# A four-helix minibinder on the flagellar rod protein FlgF

The starting design is a 64-residue bundle of four helices, set against a mostly helical surface of FlgF, a flagellar basal-body rod protein from Pseudomonadota.

Target sequence: MQNNSIYVGLSSLITLERRMDAIAHNVANASTVGFRGEGTKFDTIVSDKASDDVSFATAGKSYIRTEAGPLIKTDNPLDVAVKGDAWMSFSTPQGQVYSRDGRMKMLSTGDPVSVTGNAILDVGGAPIVLNPGGGAPRISSDGAIYQNGVQVGAIGLYTIPADADLAYAGTSGVIPSKPAQPVVDDNSVGVVQGMIEGSNVDAMTEMTRLISISRAFEQVNNLLSQQEATVSEAIKTLGSKNG

Starting binder: MTLAELIRFLQAGDYRKPIEFLRRLMEAQGATEEERRAVDRLLELADKDPDAFLDAMEDFRRSR

Structure prediction before any mutation:
């Protein structure tokens, strides 16, 4: 009969390490504008294995949490926050990405770009271009951009299907597994000029989880050391070489 | 502080630096006066009574 305690111990360490990585990523970006935190889900193999009386953690699956972060007033006319369940879109070298980070700056050409230099897209996926001498833009709640009382462009808002998986792109952007759809006629979404969205990471909660997981990691290591000293040394060697 | 340093402190049972880092994060996120007082209490426990510190952190986790 196989030694299931060794296999459960190895699975637990791998799962705990993935959770620590997710929390670490969240903590590193707790103050990152528009950042959506990484979560982990456990798939517990319970009902399919009648002979397996030990509940053990399976490999945690990462996902991006989609609840909105807090709105922060900046009074900067080039800052926008997205209101509602939608995303701004940017053209990057890796393609079109979606973000809740609406901080902009104006190039000398008058073109608005993200703080990382990426073009901001309209609903058609085209870069927004403003008039260089037109002064500070006014951005209405529907995303329309005015200079000197004349509409010169519009910020594109996009929805992402609820069943799409999200992957991180850049600092706070995401790329969905299913195509995002432009918002055309939906009063439930919009923008607010002069504000930004903070991350949705609660620093106290993340730190609490990190402390709990760090303790669990040491407890599993101690348990493995007591049962299988040779196997425990092999696990530590493999973990450090892969770490 | 790098994240590797943060994890190393936590695994060594040294909680002061991690909670000072937490305080900086919470200030950047707009901490309330109650949250500031909670972190100040955690800093005192981190130095003086690590077991009480861990109990306080666990109580916070359970209250969620």
């Amino acid at each position: 009969m196989q030694n299931n305690s060794i296999y459960v111990g190895l699975s637990s360490l791998i799962t705990l390490e993935r959770r620590m990585d997710a929390i670490a990523h969240n903590v590193a970006n707790a103050s990152t504008v528009g950042f959506r935190g990484e979560g982990t889900k456990f798939d517990t193999i319970v009902s399919d294995k009648a002979s397996d009386d030990v509940s053990f953690a399976t490999a945690g699956k990462s996902y991006i949490r989609t609840e909105a972060g807090p709105l922060i007033k900046t009074d900067n006319p080039l800052d926008v926050a997205v209101k509602g369940d939608a995303w701004m879109s940017f053209s990057t070298p890796q393609g079109q990405v979606y973000s809740r980070d609406g901080r902009m700056k104006m190039l000398s050409t008058g073109d608005p770009v993200s703080v990382t230099g990426n073009a901001i897209l309209d609903v058609g996926g085209a870069p927004i271009v403003l008039n260089p001498g037109g002064g500070a833009p006014r951005i209405s709640s529907d995303g329309a951009i005015y200079q000197n009382g004349v509409q010169v462009g519009a910020i594109g808002l996009y929805t992402i299907p609820a069943d799409a998986d999200l992957a991180y792109a850049g600092t706070s952007g995401v790329i969905p597994s299913k195509p995002a759809q432009p918002v055309v006629d939906d009063n439930s979404v919009g923008v607010v000029q002069g504000m930004i969205e903070g991350s949705n990471v609660d620093a106290m909660t993340e730190m609490t989880r990190l402390i709990s997981i760090s303790r669990a990691f040491e407890q599993v290591n101690n348990l493995l050391s007591q049962q299988e000293a040779t196997v425990s040394e092999a696990i530590k060697t493999l973990g450090s070489k892969n770490g | 502080m790098t994240l590797a340093e943060l994890i190393r402190f936590l695994q060594a049972g040294d909680y002061r630096k991690p909670i000072e880092f937490l305080r900086r994060l919470m200030e950047a996120q707009g901490a309330t006066e109650e949250e500031r007082r909670a972190v100040d209490r955690l800093l005192e426990l981190a130095d003086k009574d690590p077991d009480a510190f861990l109990d306080a952190m666990e109580d916070f986790r359970r209250s969620r």

The binder's Leu22, Met26, Leu42 and Phe60 gather around target Met204, while its Leu6, Leu10, Phe53 and Met57 cover the stretch from target Met207 to Ile211. Binder Leu3, Phe21 and Leu25 meet a second target segment, Ala24 to Ala30. Every structure here is predicted, and every effect on binding is a model's assessment of the interface, not a measurement. Each trial is compared with the parent, the best design up to that point.

## The hydrophobic stretch from Ala203 to Ile211

Trial 1 is L6I/L22Y. Binder Leu6 rests on target Met207 and Leu210, and Leu22 on target Ala203, Met204 and Met207. The variant ranks far worse, and the model cannot place it reliably. Tyrosine may be too large for the space at 22, though the branched isoleucine could also disturb helix 1.

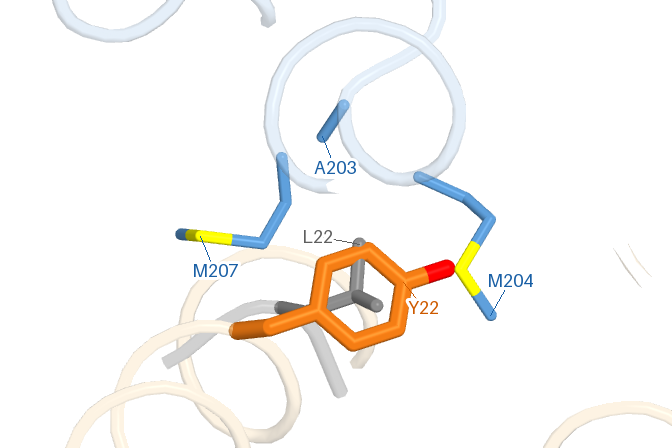
L22Y beside target Ala203, Met204 and Met207, with the old side chain in gray, the new one in orange and target residues in blue. Each close-up shows one of several predicted models, with close polar atoms joined by dashes; the discussion ignores those that don't recur across predictions.

Trial 2, F53I, replaces a helix 4 ring that leans on target Ile211. It is predicted to bind far better and becomes the parent. Ile53 itself only grazes target Ile211 and Arg215, but binder Tyr15 now lies against Ile211, and both Tyr15 and the backbone of binder Pro50 hydrogen-bond to Arg215. The smaller side chain probably lets the surrounding binder settle closer.

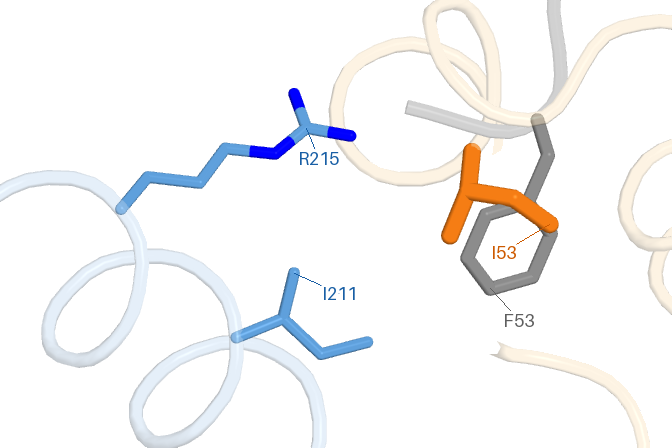
F53I with target Ile211 and Arg215.

Trial 3, L22K/E58W, changes the leucine over target Ala203, Met204 and Met207, and a glutamate touching target Thr208. The result is far inferior by the score, with no dependable binding pose. Burying a lysine's charge among nonpolar groups is a likely cost, although the tryptophan's share cannot be separated.

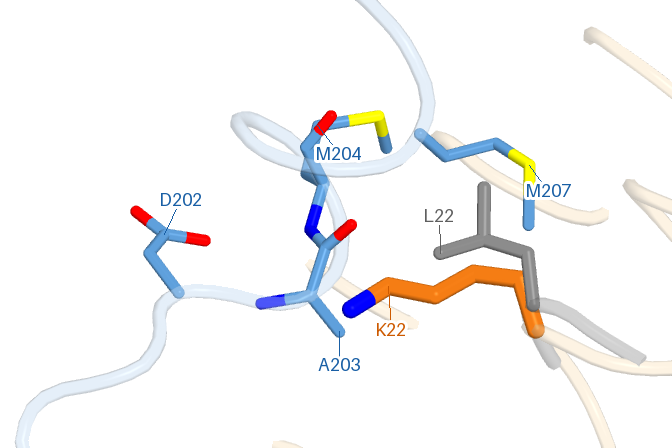
L22K, laid onto the parent's pose, near target Asp202, Ala203, Met204 and Met207.

## The contacts of helices 1 and 4

Trial 4 is L3M/R61L. Binder Leu3 touches target Ala24, Val27 and Ala28. Binder Arg61 lies along target Met204, Thr205 and Thr208, hydrogen-bonding to Thr205 but sitting close to target Arg209. The pair is expected to enhance affinity and is carried forward. Met3 meets target Ala24 and His25, Leu61 keeps the arginine's three packing partners without the hydrogen bond, and binder Glu58 leaves Thr208. Relief of repulsion between the arginines is plausible, but neither swap is tested alone.

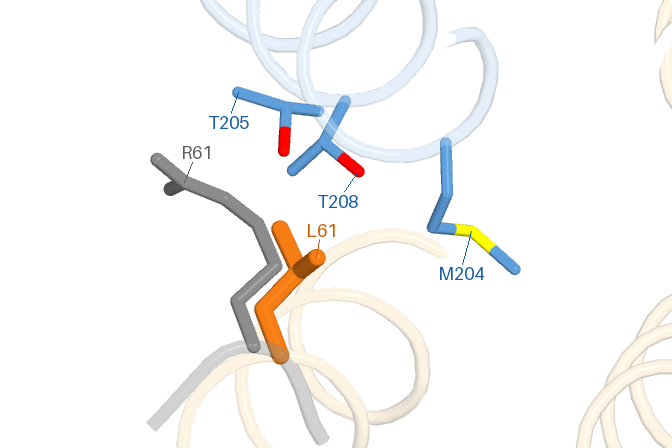
R61L against target Met204, Thr205 and Thr208.

In trial 5, M3L/I53Y, the outgoing methionine touches target Ala24 and His25, and the isoleucine skims target Ile211. This design ranks far worse. Leu3 retains only Ala24, Tyr53 still hardly reaches Ile211, and packing shifts elsewhere, with binder Leu42 coming off target Met204. Given trial 2, a bulky ring at 53 is the likelier culprit, though Leu3 may contribute.

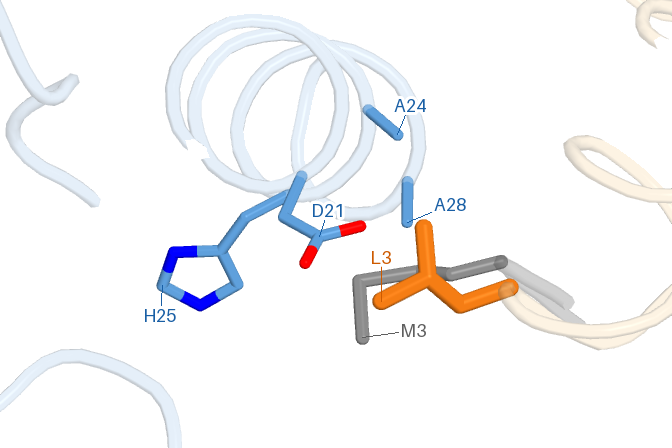
M3L beside target Asp21, Ala24, His25 and Ala28.

Trial 6, Q11K/F21H, alters a glutamine against target Glu218 and a phenylalanine on target Val27 and Ala28. Predicted binding is about the same, so the parent stays. Lys11 forms a salt bridge with target Glu17 and contacts target Met20, Phe217 and Glu218, whereas His21 merely brushes Val27. A gain at one site may offset a loss at the other, or neither may matter much.

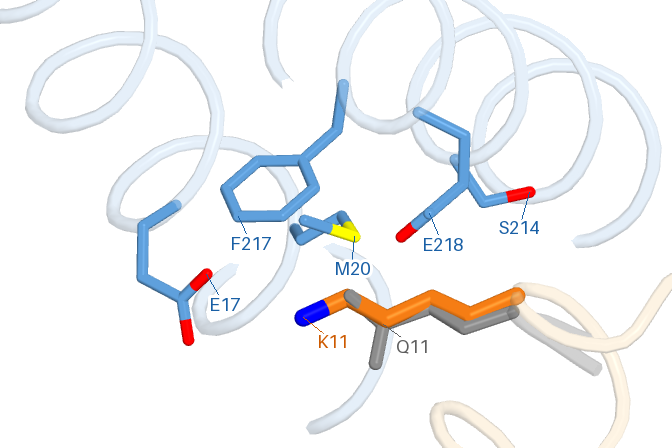
Q11K among target Glu17, Met20, Ser214, Phe217 and Glu218.

Trial 7 is P50V/I53A. The backbone of binder Pro50 hydrogen-bonds to target Arg215, and Ile53 has only a glancing contact with target Ile211. The variant ranks about level with the parent and is not kept. Val50 packs against Arg215, while Ala53 makes no consistent target contact. Position 53 seems to need modest size more than any contact of its own.

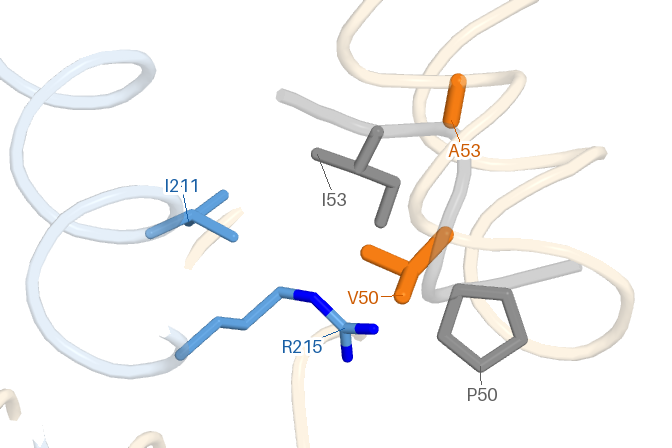
P50V/I53A with target Ile211 and Arg215, the parent laid onto the new pose.

Trial 8, M57E, replaces a methionine spanning target Met204, Met207, Thr208 and Ile211. The swap is expected to reduce affinity. Glu57 holds only Thr208, and binder Leu6, Leu25 and Leu54 each lose a contact. A carboxylate presumably pays to shed water on this largely nonpolar patch and gets little back.

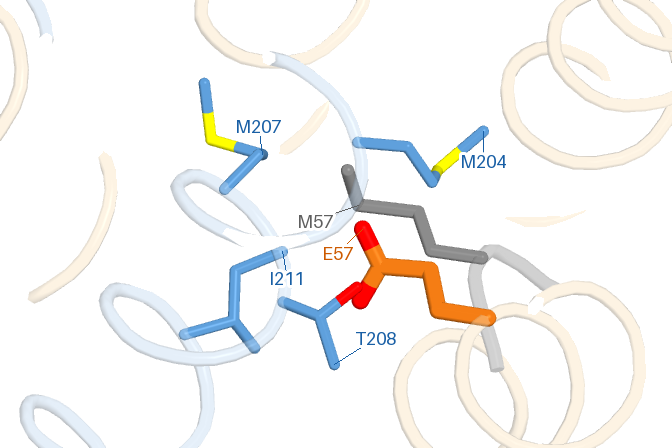
M57E facing target Met204, Met207, Thr208 and Ile211.

Trial 9, M3P, changes the methionine on target Ala24 and His25. It is superior by the score and becomes the parent. Pro3 keeps both contacts and adds target Ala28, while binder Pro18 picks up target Met207. Proline is well tolerated in a helix's first turn, and its compact, rigid ring may suit the shallow surface these alanines offer.

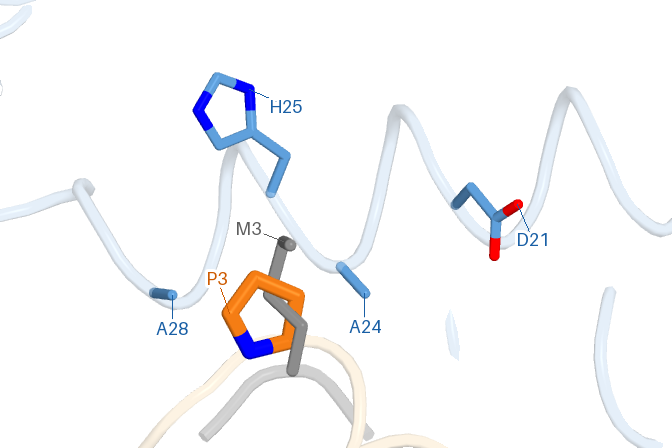
M3P next to target Asp21, Ala24, His25 and Ala28.

## The Arg215 edge and the methionine patch

Trial 10 is Y15E/I19V, both in helix 2. Tyr15 sits on target Ile211 and hydrogen-bonds to target Arg215, while Ile19 just reaches Ile211. The variant is predicted to bind far worse. It docks differently, with Glu15 grazing target Arg18 and Val19 against target Ile14. A charge near Ile211 may disfavor the original arrangement, but the two swaps are confounded.

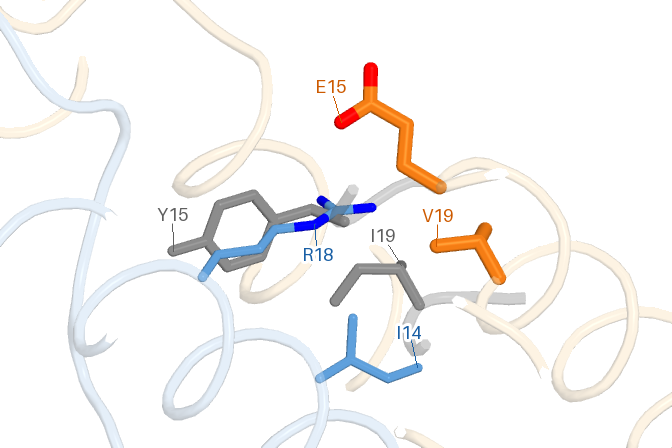
Y15E/I19V with target Ile14 and Arg18, the parent laid onto the new pose.

Trial 11, L42F, enlarges the helix 3 residue touching target Met204. The ranking is essentially unchanged, and the parent stands. Phe42 meets the same methionine, suggesting that there is room for a ring here but nothing more for it to reach.

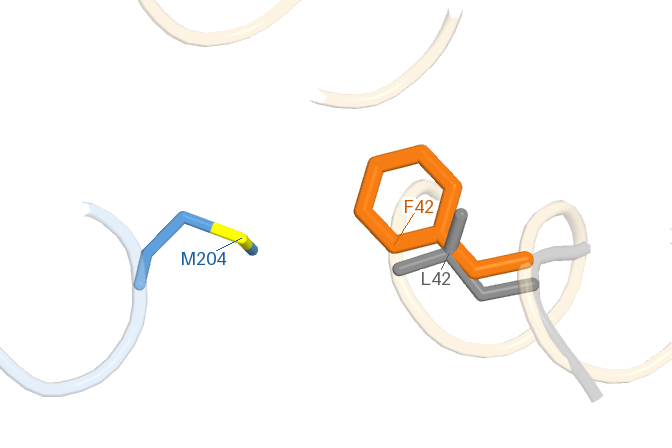
L42F against target Met204.

Trial 12, Y15F/L22K, removes the hydroxyl from the tyrosine on target Ile211 and Arg215, and replaces the leucine on target Ala203, Met204 and Met207. It ranks far worse, and no trustworthy pose emerges. Lys22, shared with trial 3, is the natural suspect, although it never appears on its own.

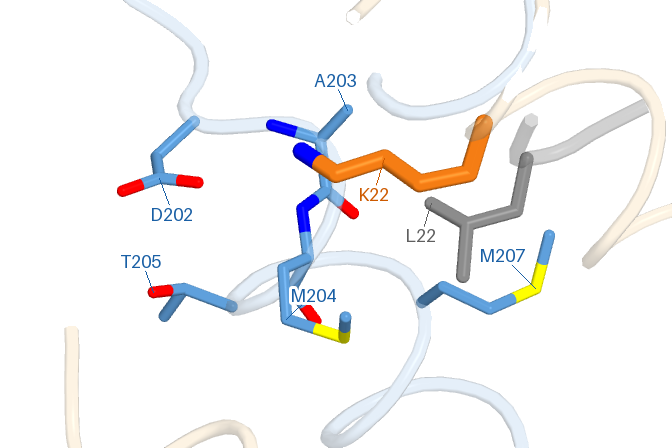
L22K, laid onto the parent's pose, with target Asp202, Ala203, Met204, Thr205 and Met207.

Trial 13, Y15V, changes only the tyrosine that contacts target Ile211 and Arg215. Expected affinity holds about steady, and the parent is retained. Val15 scarcely reaches Arg215, binder Leu54 loses that arginine, and binder Leu10 gains target Ser214. The ring and its hydrogen bond thus look dispensable, which points further toward Lys22 in trial 12 and suggests that losing tyrosine does not by itself explain trial 10.

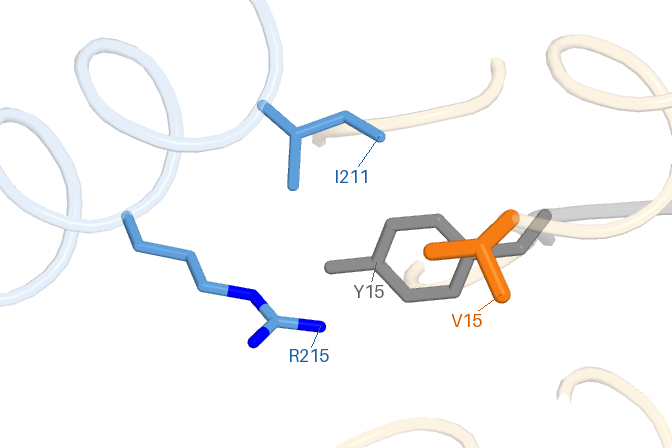
Y15V beside target Ile211 and Arg215.

Trial 14 is M57W, at the methionine now lying on target Met207, Thr208 and Ile211. The design is far inferior by the score. Trp57 keeps Met207 and Ile211, but binder Leu42 leaves target Met204, and the backbones of binder Pro50 and Asp51 lose their hydrogen bonds to target Arg215. The rigid indole probably props helix 4 away from the surface.

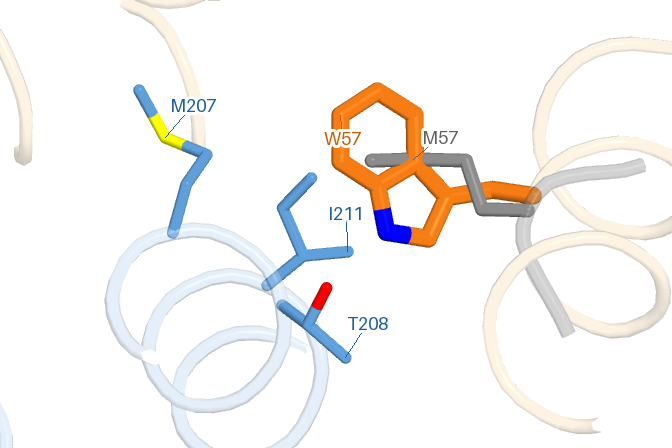
M57W with target Met207, Thr208 and Ile211, the parent laid onto the new pose.

Trial 15 is Q11R/P50V. Binder Gln11 lightly touches target Met20, Ser214 and Phe217, and the Pro50 backbone hydrogen-bonds to target Arg215. The variant ranks about the same and is not adopted. Arg11 lies on Phe217 and Val50 on Arg215, which gains a salt bridge to binder Asp51 but loses its hydrogen bonds to Tyr15 and the binder backbone. These edge contacts appear to be roughly interchangeable.

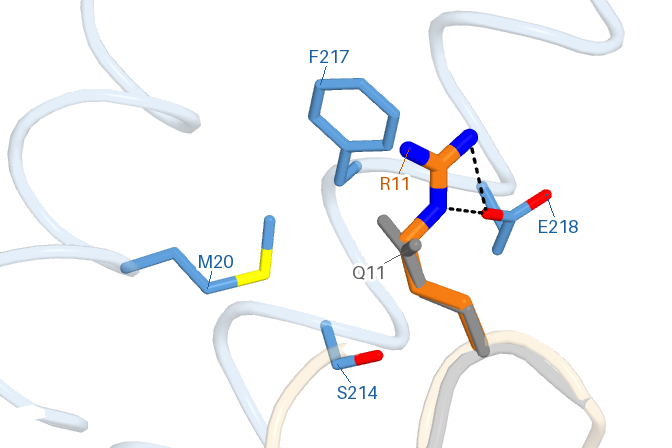
Q11R near target Met20, Ser214, Phe217 and Glu218.

## The interface as a whole

The best design comes from trial 9. It carries L3P/F53I/R61L relative to the start and is predicted to bind far better than that design.

Final binder: MTPAELIRFLQAGDYRKPIEFLRRLMEAQGATEEERRAVDRLLELADKDPDAILDAMEDFLRSR

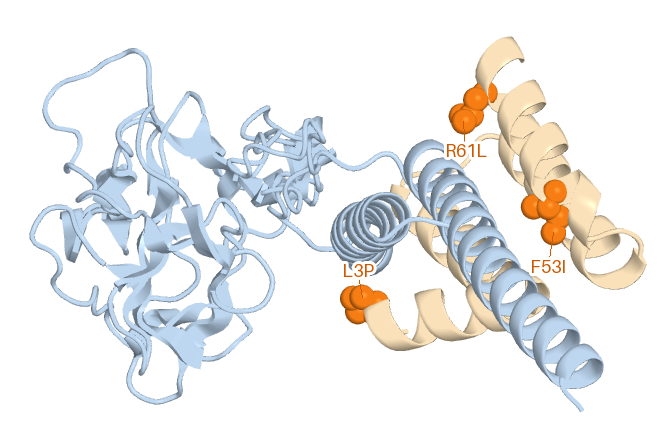
The final complex, with FlgF in pale blue, the binder in pale orange and the side chains of Pro3, Ile53 and Leu61 as orange spheres.

The predictions favor a closely fitted nonpolar face over target Met204, Met207 and Ile211. At its center they prefer binder Leu22 and the flexible Met57. Charge and aromatic bulk are best avoided at both, as single swaps indicate for 57 and paired swaps suggest for 22. Binder Leu6, Leu10, Met26, Leu54 and Phe60 complete that face, with leucine or phenylalanine at 42. Binder Gln29 hydrogen-bonds to the backbone of target Ala30, Val201 and Ala203, and binder Arg64 pairs with target Asp202, though no trial tests either.

Around this center, the predictions favor a compact proline at binder position 3 and, less certainly, leucine at 61 over a positive charge near target Arg209. Binder positions 11, 15 and 50 accept some variety, but added salt bridges at this edge bring no clear predicted gain, and glutamate at 15 is suspect. At 53 they favor a modest aliphatic side chain such as isoleucine over an aromatic ring, apparently because it lets the rest of the binder seat against the target.